The binder covered a largely loop-built surface of (R)-2-hydroxyglutarate dehydrogenase (hgdH) from Acidaminococcus fermentans, where a hydrophobic patch lay among charged side chains. All structures and binding outcomes described here were computed, not measured.

Target sequence: MKVLCYGVRDVELPIFEACNKEFGYDIKCVPDYLNTKETAEMAAGFDAVILRGNCFANKQNLDIYKKLGVKYILTRTAGTDHIDKEYAKELGFPMAFVPRYSPNAIAELAVTQAMMLLRHTAYTTSRTAKKNFKVDAFMFSKEVRNCTVGVVGLGRIGRVAAQIFHGMGATVIGEDVFEIKGIEDYCTQVSLDEVLEKSDIITIHAPYIKENGAVVTRDFLKKMKDGAILVNCARGQLVDTEAVIEAVESGKLGGYGCDVLDGEASVFGKDLEGQKLENPLFEKLVDLYPRVLITPHLGSYTDEAVKNMVEVSYQNLKDLAETGDCPNKIK

Starting binder, a 121-residue nanobody (VHH): QLQLVESGGGLVQPGGSLRLSCAASGFTFSSYAMAWVRQPHGKGLEYIATISYSGSTTYYSDSVKGRFTISRDNAKNTLYLQMNSLKPEDTAMYYCARQIYVDSGWTYDYKGQGTQVTVSS

A model of the two together, with the target as the first chain:
Amino acid sequence: MKVLCYGVRDVELPIFEACNKEFGYDIKCVPDYLNTKETAEMAAGFDAVILRGNCFANKQNLDIYKKLGVKYILTRTAGTDHIDKEYAKELGFPMAFVPRYSPNAIAELAVTQAMMLLRHTAYTTSRTAKKNFKVDAFMFSKEVRNCTVGVVGLGRIGRVAAQIFHGMGATVIGEDVFEIKGIEDYCTQVSLDEVLEKSDIITIHAPYIKENGAVVTRDFLKKMKDGAILVNCARGQLVDTEAVIEAVESGKLGGYGCDVLDGEASVFGKDLEGQKLENPLFEKLVDLYPRVLITPHLGSYTDEAVKNMVEVSYQNLKDLAETGDCPNKIK
Amino acid sequence: QLQLVESGGGLVQPGGSLRLSCAASGFTFSSYAMAWVRQPHGKGLEYIATISYSGSTTYYSDSVKGRFTISRDNAKNTLYLQMNSLKPEDTAMYYCARQIYVDSGWTYDYKGQGTQVTVSS
Repeated sequence: MKVLCYGVRDVELPIFEACNKEFGYDIKCVPDYLNTKETAEMAAGFDAVILRGNCFANKQNLDIYKKLGVKYILTRTAGTDHIDKEYAKELGFPMAFVPRYSPNAIAELAVTQAMMLLRHTAYTTSRTAKKNFKVDAFMFSKEVRNCTVGVVGLGRIGRVAAQIFHGMGATVIGEDVFEIKGIEDYCTQVSLDEVLEKSDIITIHAPYIKENGAVVTRDFLKKMKDGAILVNCARGQLVDTEAVIEAVESGKLGGYGCDVLDGEASVFGKDLEGQKLENPLFEKLVDLYPRVLITPHLGSYTDEAVKNMVEVSYQNLKDLAETGDCPNKIK
Repeated sequence: QLQLVESGGGLVQPGGSLRLSCAASGFTFSSYAMAWVRQPHGKGLEYIATISYSGSTTYYSDSVKGRFTISRDNAKNTLYLQMNSLKPEDTAMYYCARQIYVDSGWTYDYKGQGTQVTVSS
């Protein structure tokens, strides 16, 4: 079976090859994303594709895949919104995804961004990189053990983030639309209003539900403590970007960290050094460094996350090819 | 046995109000997020509103925001939808739904039989 894998970086290649030892596929890994007619045509002669979140299986690209004889569409992502699922089903494509690969990878990045903002390490290290070792008042920090950390969304990732902050000595509170049992040792489940009122640090781990819209609105931000830190390593659409910019500029937010942006495909994965960004909100976010920290969707860019994404994708393909079904089938 | 029983529908004039109720039984109501969805005749399900397990957080679709209010009484195992400023476009079968986690978010695992709301002069 011939498999084209999109969006593969050089450091990931050994993982793709090692995981393939148990499957024996004829794999080709390319750095390109599925985003144009030309990149869709790369699948000529392939039986299956493995996509990433910046791959767009839209109607045009699905038509090309059908014409080329592609049979299976896999995505090594938990999100599937980049696939026109209804049209793919109409064309008869079996599809599968990776629902869980490493909650720790995402949670750790969120904790890292929060701690960099709390302790001012981006500000301080950017100055020492230019040989400025002067200590100023902006470097004065609250210890995390004296902070309340609010976790919005207590699914798998949010609970890991709560456990890590608890292990660091923080008071941890969290909100979820469901009652979450079994968390009492490391997190107190409270209302969203209580998270907003009490938290020095808020980290977002909620799913994006289109019908519900953004979670972080102007109203959300208004209710936060003055000078609090906000981190979003979940989905870019959860946050009203303009509202966050206003809150940082006014000092309502002491810092904002993110690994995702609404519309991130226009910038993430690209070298735009020295260029003005087309999206003026992204330009403003970049200009707010070091009070705003942006990582370019690195949450799953770890050894354990990539290994799990690749192994599960290979197994999904095997299951679909042998039985027509798999536990992770996109329905 | 899990049951969701909607009531309170009926015929109302444009600009009028109705209050829908949903009696829940057979599960720990206070542990679940709940929703209202509707189905206009000959069309698919439309999301209306969601309320968290405790009632502290609510979400609304743009089509009803400002006119409808979702609430719950966990002591009575009852979900409510207060519908004000009703329009002919609100005519539909209204369903109470229980939400559950799935891999990519949450979905509805149970829906009641529904109650008809008709907005007509």

Numbering is sequential along each chain and follows no antibody scheme. The patch comprised target V177, F178, P207 and I209, bordered by the acidic target residues E175, D176 and E179. Below, residues belong to the binder unless assigned to the target.

## Trial 1

A33V, Q99T and W106K were introduced together. A33 had rested against target V177 and F178, Q99 against target F178, and W106 across the whole patch. Predicted affinity was far lower, and the starting design was kept. The variant could not be placed reliably. Putting a charge on the hydrophobic patch was a plausible cause, although the three effects could not be separated.

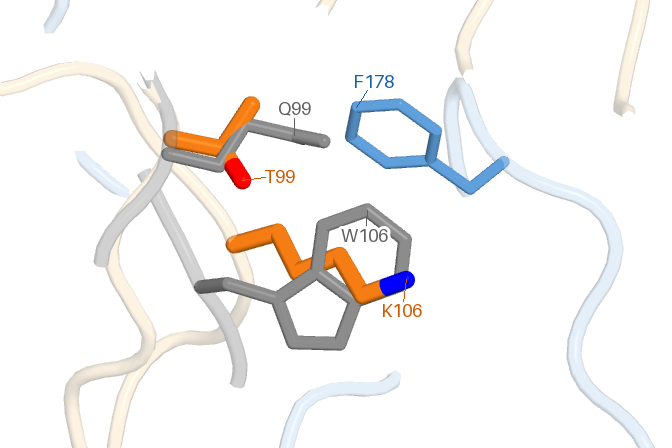
W106K and Q99T near target F178, with the old binder laid onto the new pose, old side chains in gray, new ones in orange and target residues in blue. Here and below, any dashes link polar atoms that lie close in one sampled model; the description keeps to bonds found in a majority of the models.

## Trial 2

S31D altered a serine that had hydrogen-bonded to target E179, and W106V shortened the residue spanning the patch. The variant was predicted to bind far more weakly and was discarded. Its position on the target was uncertain. Aspartate may have repelled target E179, valine may have been too small for the patch, or both.

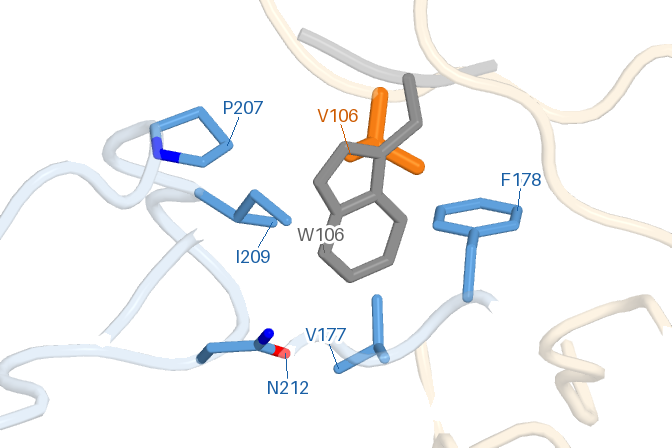
W106V with target V177, F178, P207, I209 and N212.

## Trial 3

Q99T, Y101W and W106R each replaced a residue touching target F178; Y101 had also hydrogen-bonded to target D176. The modelled interaction became much weaker, so the starting design stood. No dependable pose emerged. Loss of the tyrosine hydroxyl and arrival of a charge at position 106 could both have contributed.

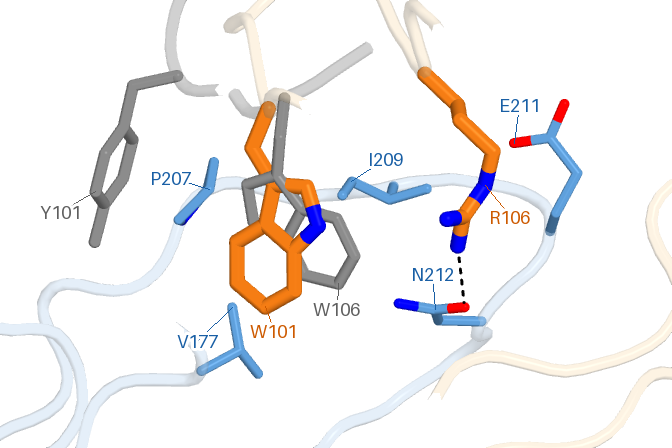
Y101W and W106R with target V177, P207 and I209, the old binder laid onto the new pose.

## Trial 4

Y32W changed a residue that had only grazed target V177 and F178, while Q99T and W106K again replaced contacts with the patch. Predicted affinity fell sharply, and nothing was retained. The new contacts could not be established, but the resemblance to trial 1 suggested that the shared substitutions mattered most.

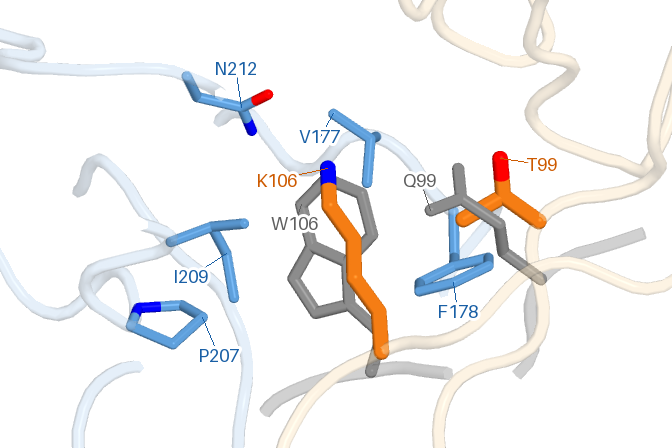
W106K and Q99T with target V177, F178, P207 and I209.

## Trial 5

Only Q99T and W106R were made, at two positions that had met target F178. This variant was predicted to bind more weakly than the starting design and was set aside. It also lacked a reliable pose. The pair was thus unfavorable even without Y101W, perhaps because arginine was a poor cover for a nonpolar surface.

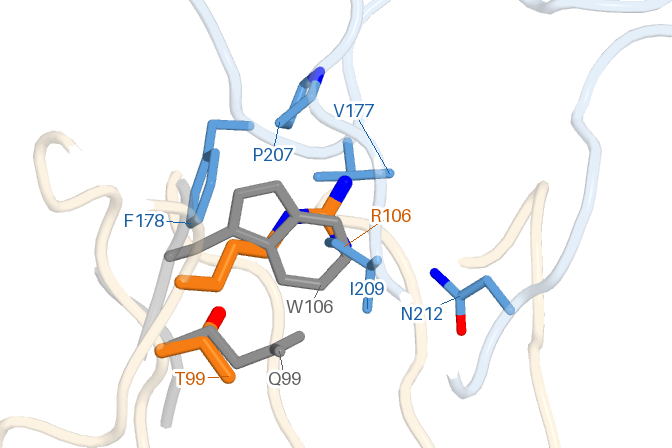
W106R and Q99T with target V177, F178, P207 and I209.

## Trial 6

Q99T was paired with Y101R. Both original residues had leaned on target F178, and Y101 had hydrogen-bonded to target D176. Predicted affinity was higher, and this became the best design so far.

T99 and R101 both maintained contact with target F178, and R101 formed a salt bridge to target D176, a likely source of the gain. D103 settled against target R100, already its salt-bridge partner, and left target F97. Since Q99T was tolerated here, the earlier losses pointed more strongly to position 106.

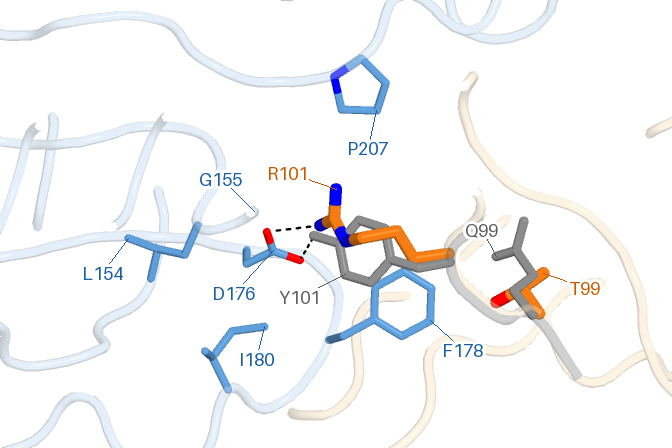
Y101R and Q99T with target G155, D176, F178 and P207.

## Trial 7

T99D, R101Y and W106R were applied to the new design. All three old residues had touched target F178, with R101 also bridging to target D176 and W106 reaching target V177 and I209. The modelled interaction weakened greatly, and the trial 6 design remained. With no trustworthy pose, the cost of placing charges at 99 and 106, beside the patch, could only be inferred.

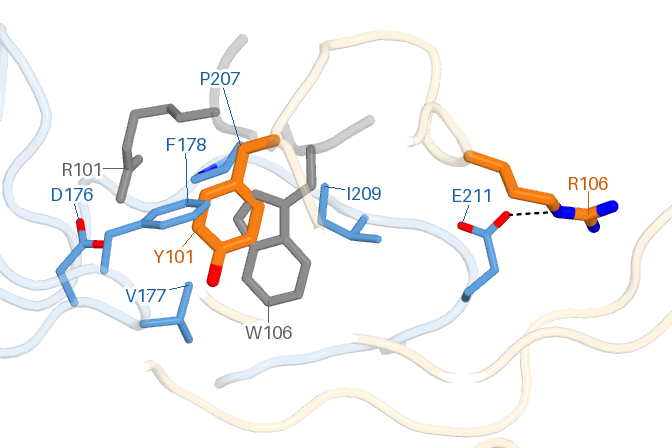
R101Y and W106R with target D176, V177, F178 and I209, the old binder laid onto the new pose.

## Trial 8

T50L changed a residue with no persistent target contact, R101Y removed the salt bridge to target D176, and W106K replaced the ring on the patch. The variant was predicted to bind much more weakly and was dropped. Its binding mode was unresolved, as for every variant with lysine or arginine at 106, consistent with a need for a nonpolar residue there.

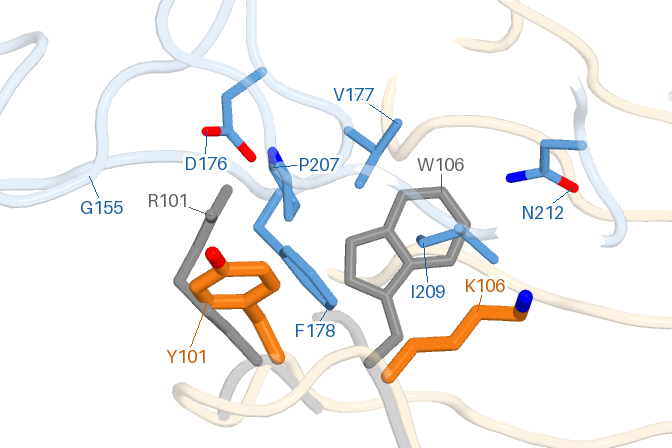
R101Y and W106K with target D176, V177, F178 and I209.

## Trial 9

This trial combined T57R, Y59F, R101Y, V102T and W106I. T57 had brushed target E175 and L192, Y59 had lain against target N212, and V102 had made no lasting contact. R101 had paired with target D176, and W106 had covered target V177, F178 and I209. The modelled interaction became stronger, and all five substitutions were carried forward.

R57 lay along target E175 and L192, forming a salt bridge with the former, and F59 added contact with target V177. Y101 hydrogen-bonded to target D176 and touched target F178 and P207. I106 held target F178 and I209, while T102 stayed unengaged. Y47 lost its hydrogen bond to target N212, and D103 its packing against target R100. The added contacts at 57 and 59 may have outweighed these losses, though no substitution was tested alone.

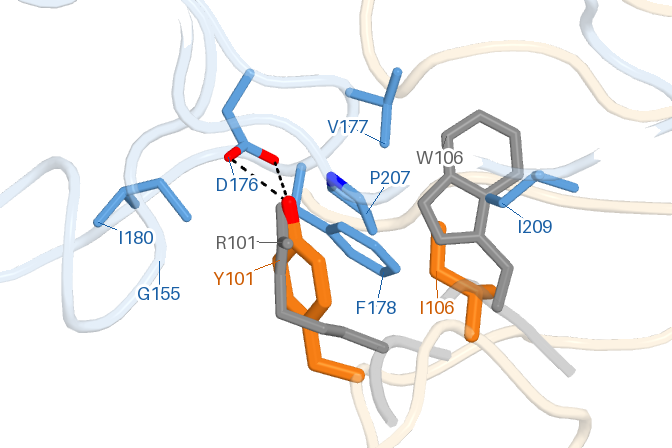
R101Y and W106I with target D176, F178, P207 and I209.

## Trial 10

Y101R, S104Y and I106W came next. Y101 had contacted target D176, F178 and P207, I106 had touched target F178 and I209, and S104 had no regular partner. Predicted affinity was essentially unchanged, leaving the trial 9 design as the best design so far.

R101 restored the salt bridge to target D176, Y104 reached target A78 and G79, and W106 added target V177. T99 gained contact with target F178, whereas A33 lost target V177. The contacts did not explain why these additions brought no net benefit.

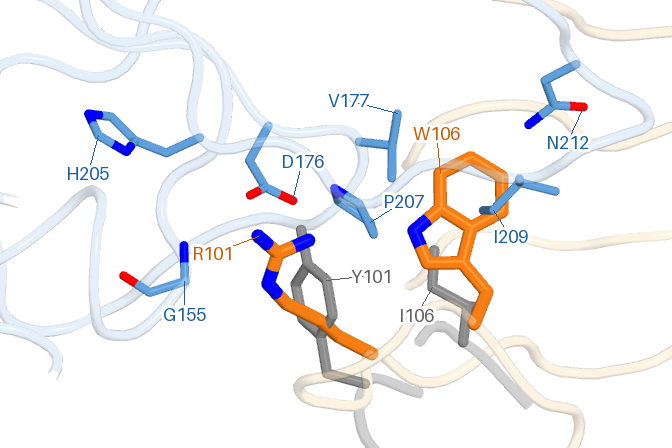
Y101R and I106W with target G155, D176, V177 and I209.

## Trial 11

T102E altered a residue without a stable target contact, and I106L reshaped the side chain touching target F178 and I209. Predicted affinity was lower, and neither was kept. L106 retained only target I209, E102 found no partner, and D103 lost its salt bridge to target R100. Leucine may have fitted the patch less well, or the added acid may have disturbed its neighbor D103.

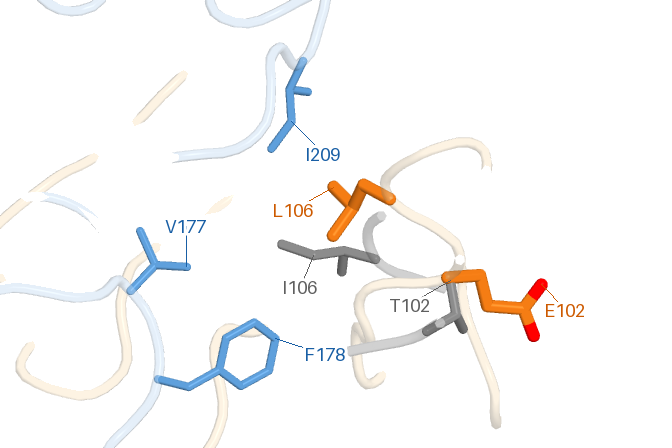
I106L and T102E with target V177, F178 and I209.

## Trial 12

A33N, Y53L and F59S all replaced residues contacting target V177. A33 had also touched target F178, and F59 target N212. Y53 had made a backbone hydrogen bond to target V177 and covered target F178 and E179. The variant was predicted to bind far more weakly and was rejected. No pose was dependable, but stripping two rings and adding polar groups probably removed much of the packing around target V177.

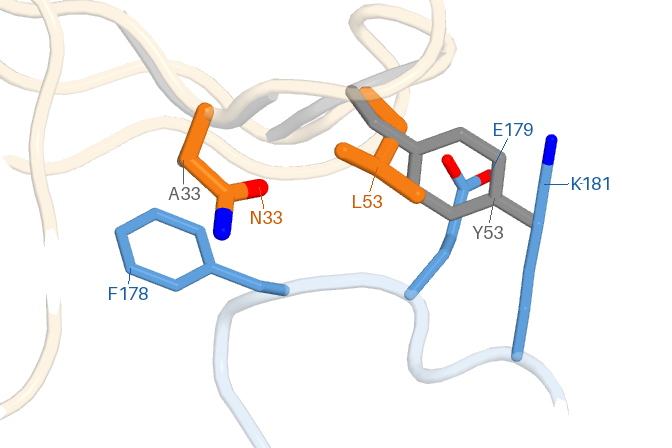
Y53L and A33N with target F178, E179 and K181, the old binder laid onto the new pose.

## Trial 13

S30E, S31L, Y101I and D103I were combined. S30 had skimmed target E179, and S31 had hydrogen-bonded to it. Y101 had hydrogen-bonded to target D176, and D103 had formed the salt bridge to target R100. The modelled interaction became far weaker, and the trial 9 design was retained. Placement was again uncertain. Replacing polar partners of charged target residues with hydrocarbon side chains was a likely cause.

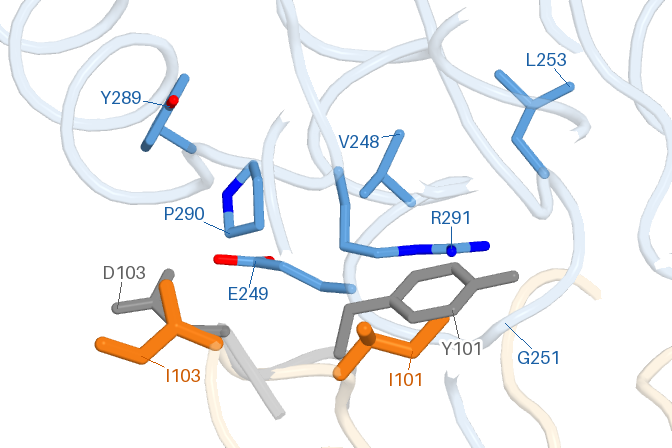
Y101I and D103I with target V248, E249, Y289 and R291, the old binder laid onto the new pose.

## Trial 14

The substitutions were F59W, Y101R, S104E and I106F. F59 had touched target V177 and N212, Y101 target D176, F178 and P207, and I106 target F178 and I209; S104 had lacked a consistent contact. The variant was predicted to bind more tightly, and all four were adopted.

W59 kept the same partners, R101 formed the salt bridge to target D176, and E104 met target F97. F106 covered target V177, F178 and I209, although A33 lost target V177. Broader aromatic coverage may have helped. Y101R could not be credited alone, having also appeared in trial 10 without a net gain.

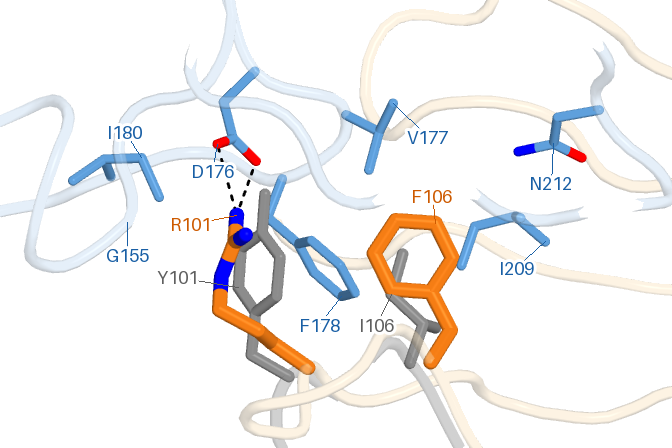
Y101R and I106F with target D176, V177, F178 and I209.

## Final design and target preferences

The trial 14 design was the best overall. It carried T57R, Y59W, Q99T, Y101R, V102T, S104E and W106F, had a confidently modelled interface, and was predicted to bind far more tightly than the starting nanobody.

Final sequence: QLQLVESGGGLVQPGGSLRLSCAASGFTFSSYAMAWVRQPHGKGLEYIATISYSGSRTWYSDSVKGRFTISRDNAKNTLYLQMNSLKPEDTAMYYCARTIRTDEGFTYDYKGQGTQVTVSS

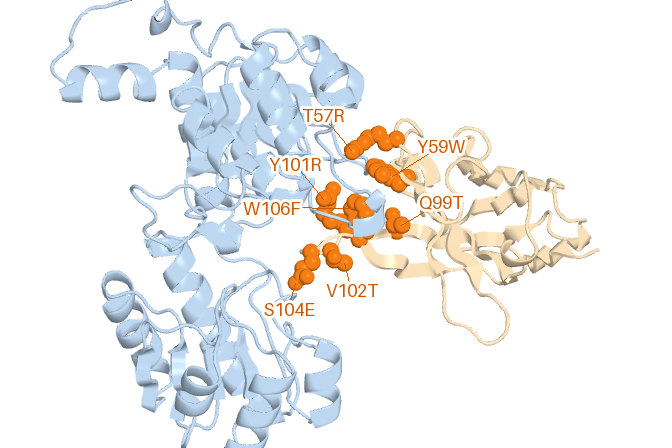
The final complex, with the target in pale blue, the binder in pale orange and side chains differing from the start as orange spheres.

The predictions favored nonpolar coverage of target V177, F178 and I209. Phenylalanine, tryptophan or isoleucine served at binder position 106, supported by aromatic residues at 53 and 59, alanine at 33 and an uncharged residue at 99. Around this core they favored complementary polar groups: arginine at 57 for target E175, arginine or tyrosine at 101 for target D176, serine at 31 for target E179, and aspartate at 103 for target R100.

They most consistently disfavored lysine or arginine at 106. Variants with valine or leucine there also had lower predicted affinity, as did those that removed the rings at 53 and 59 or made positions 31, 101 and 103 aliphatic. Because every trial combined substitutions, these preferences for individual positions remained inferences.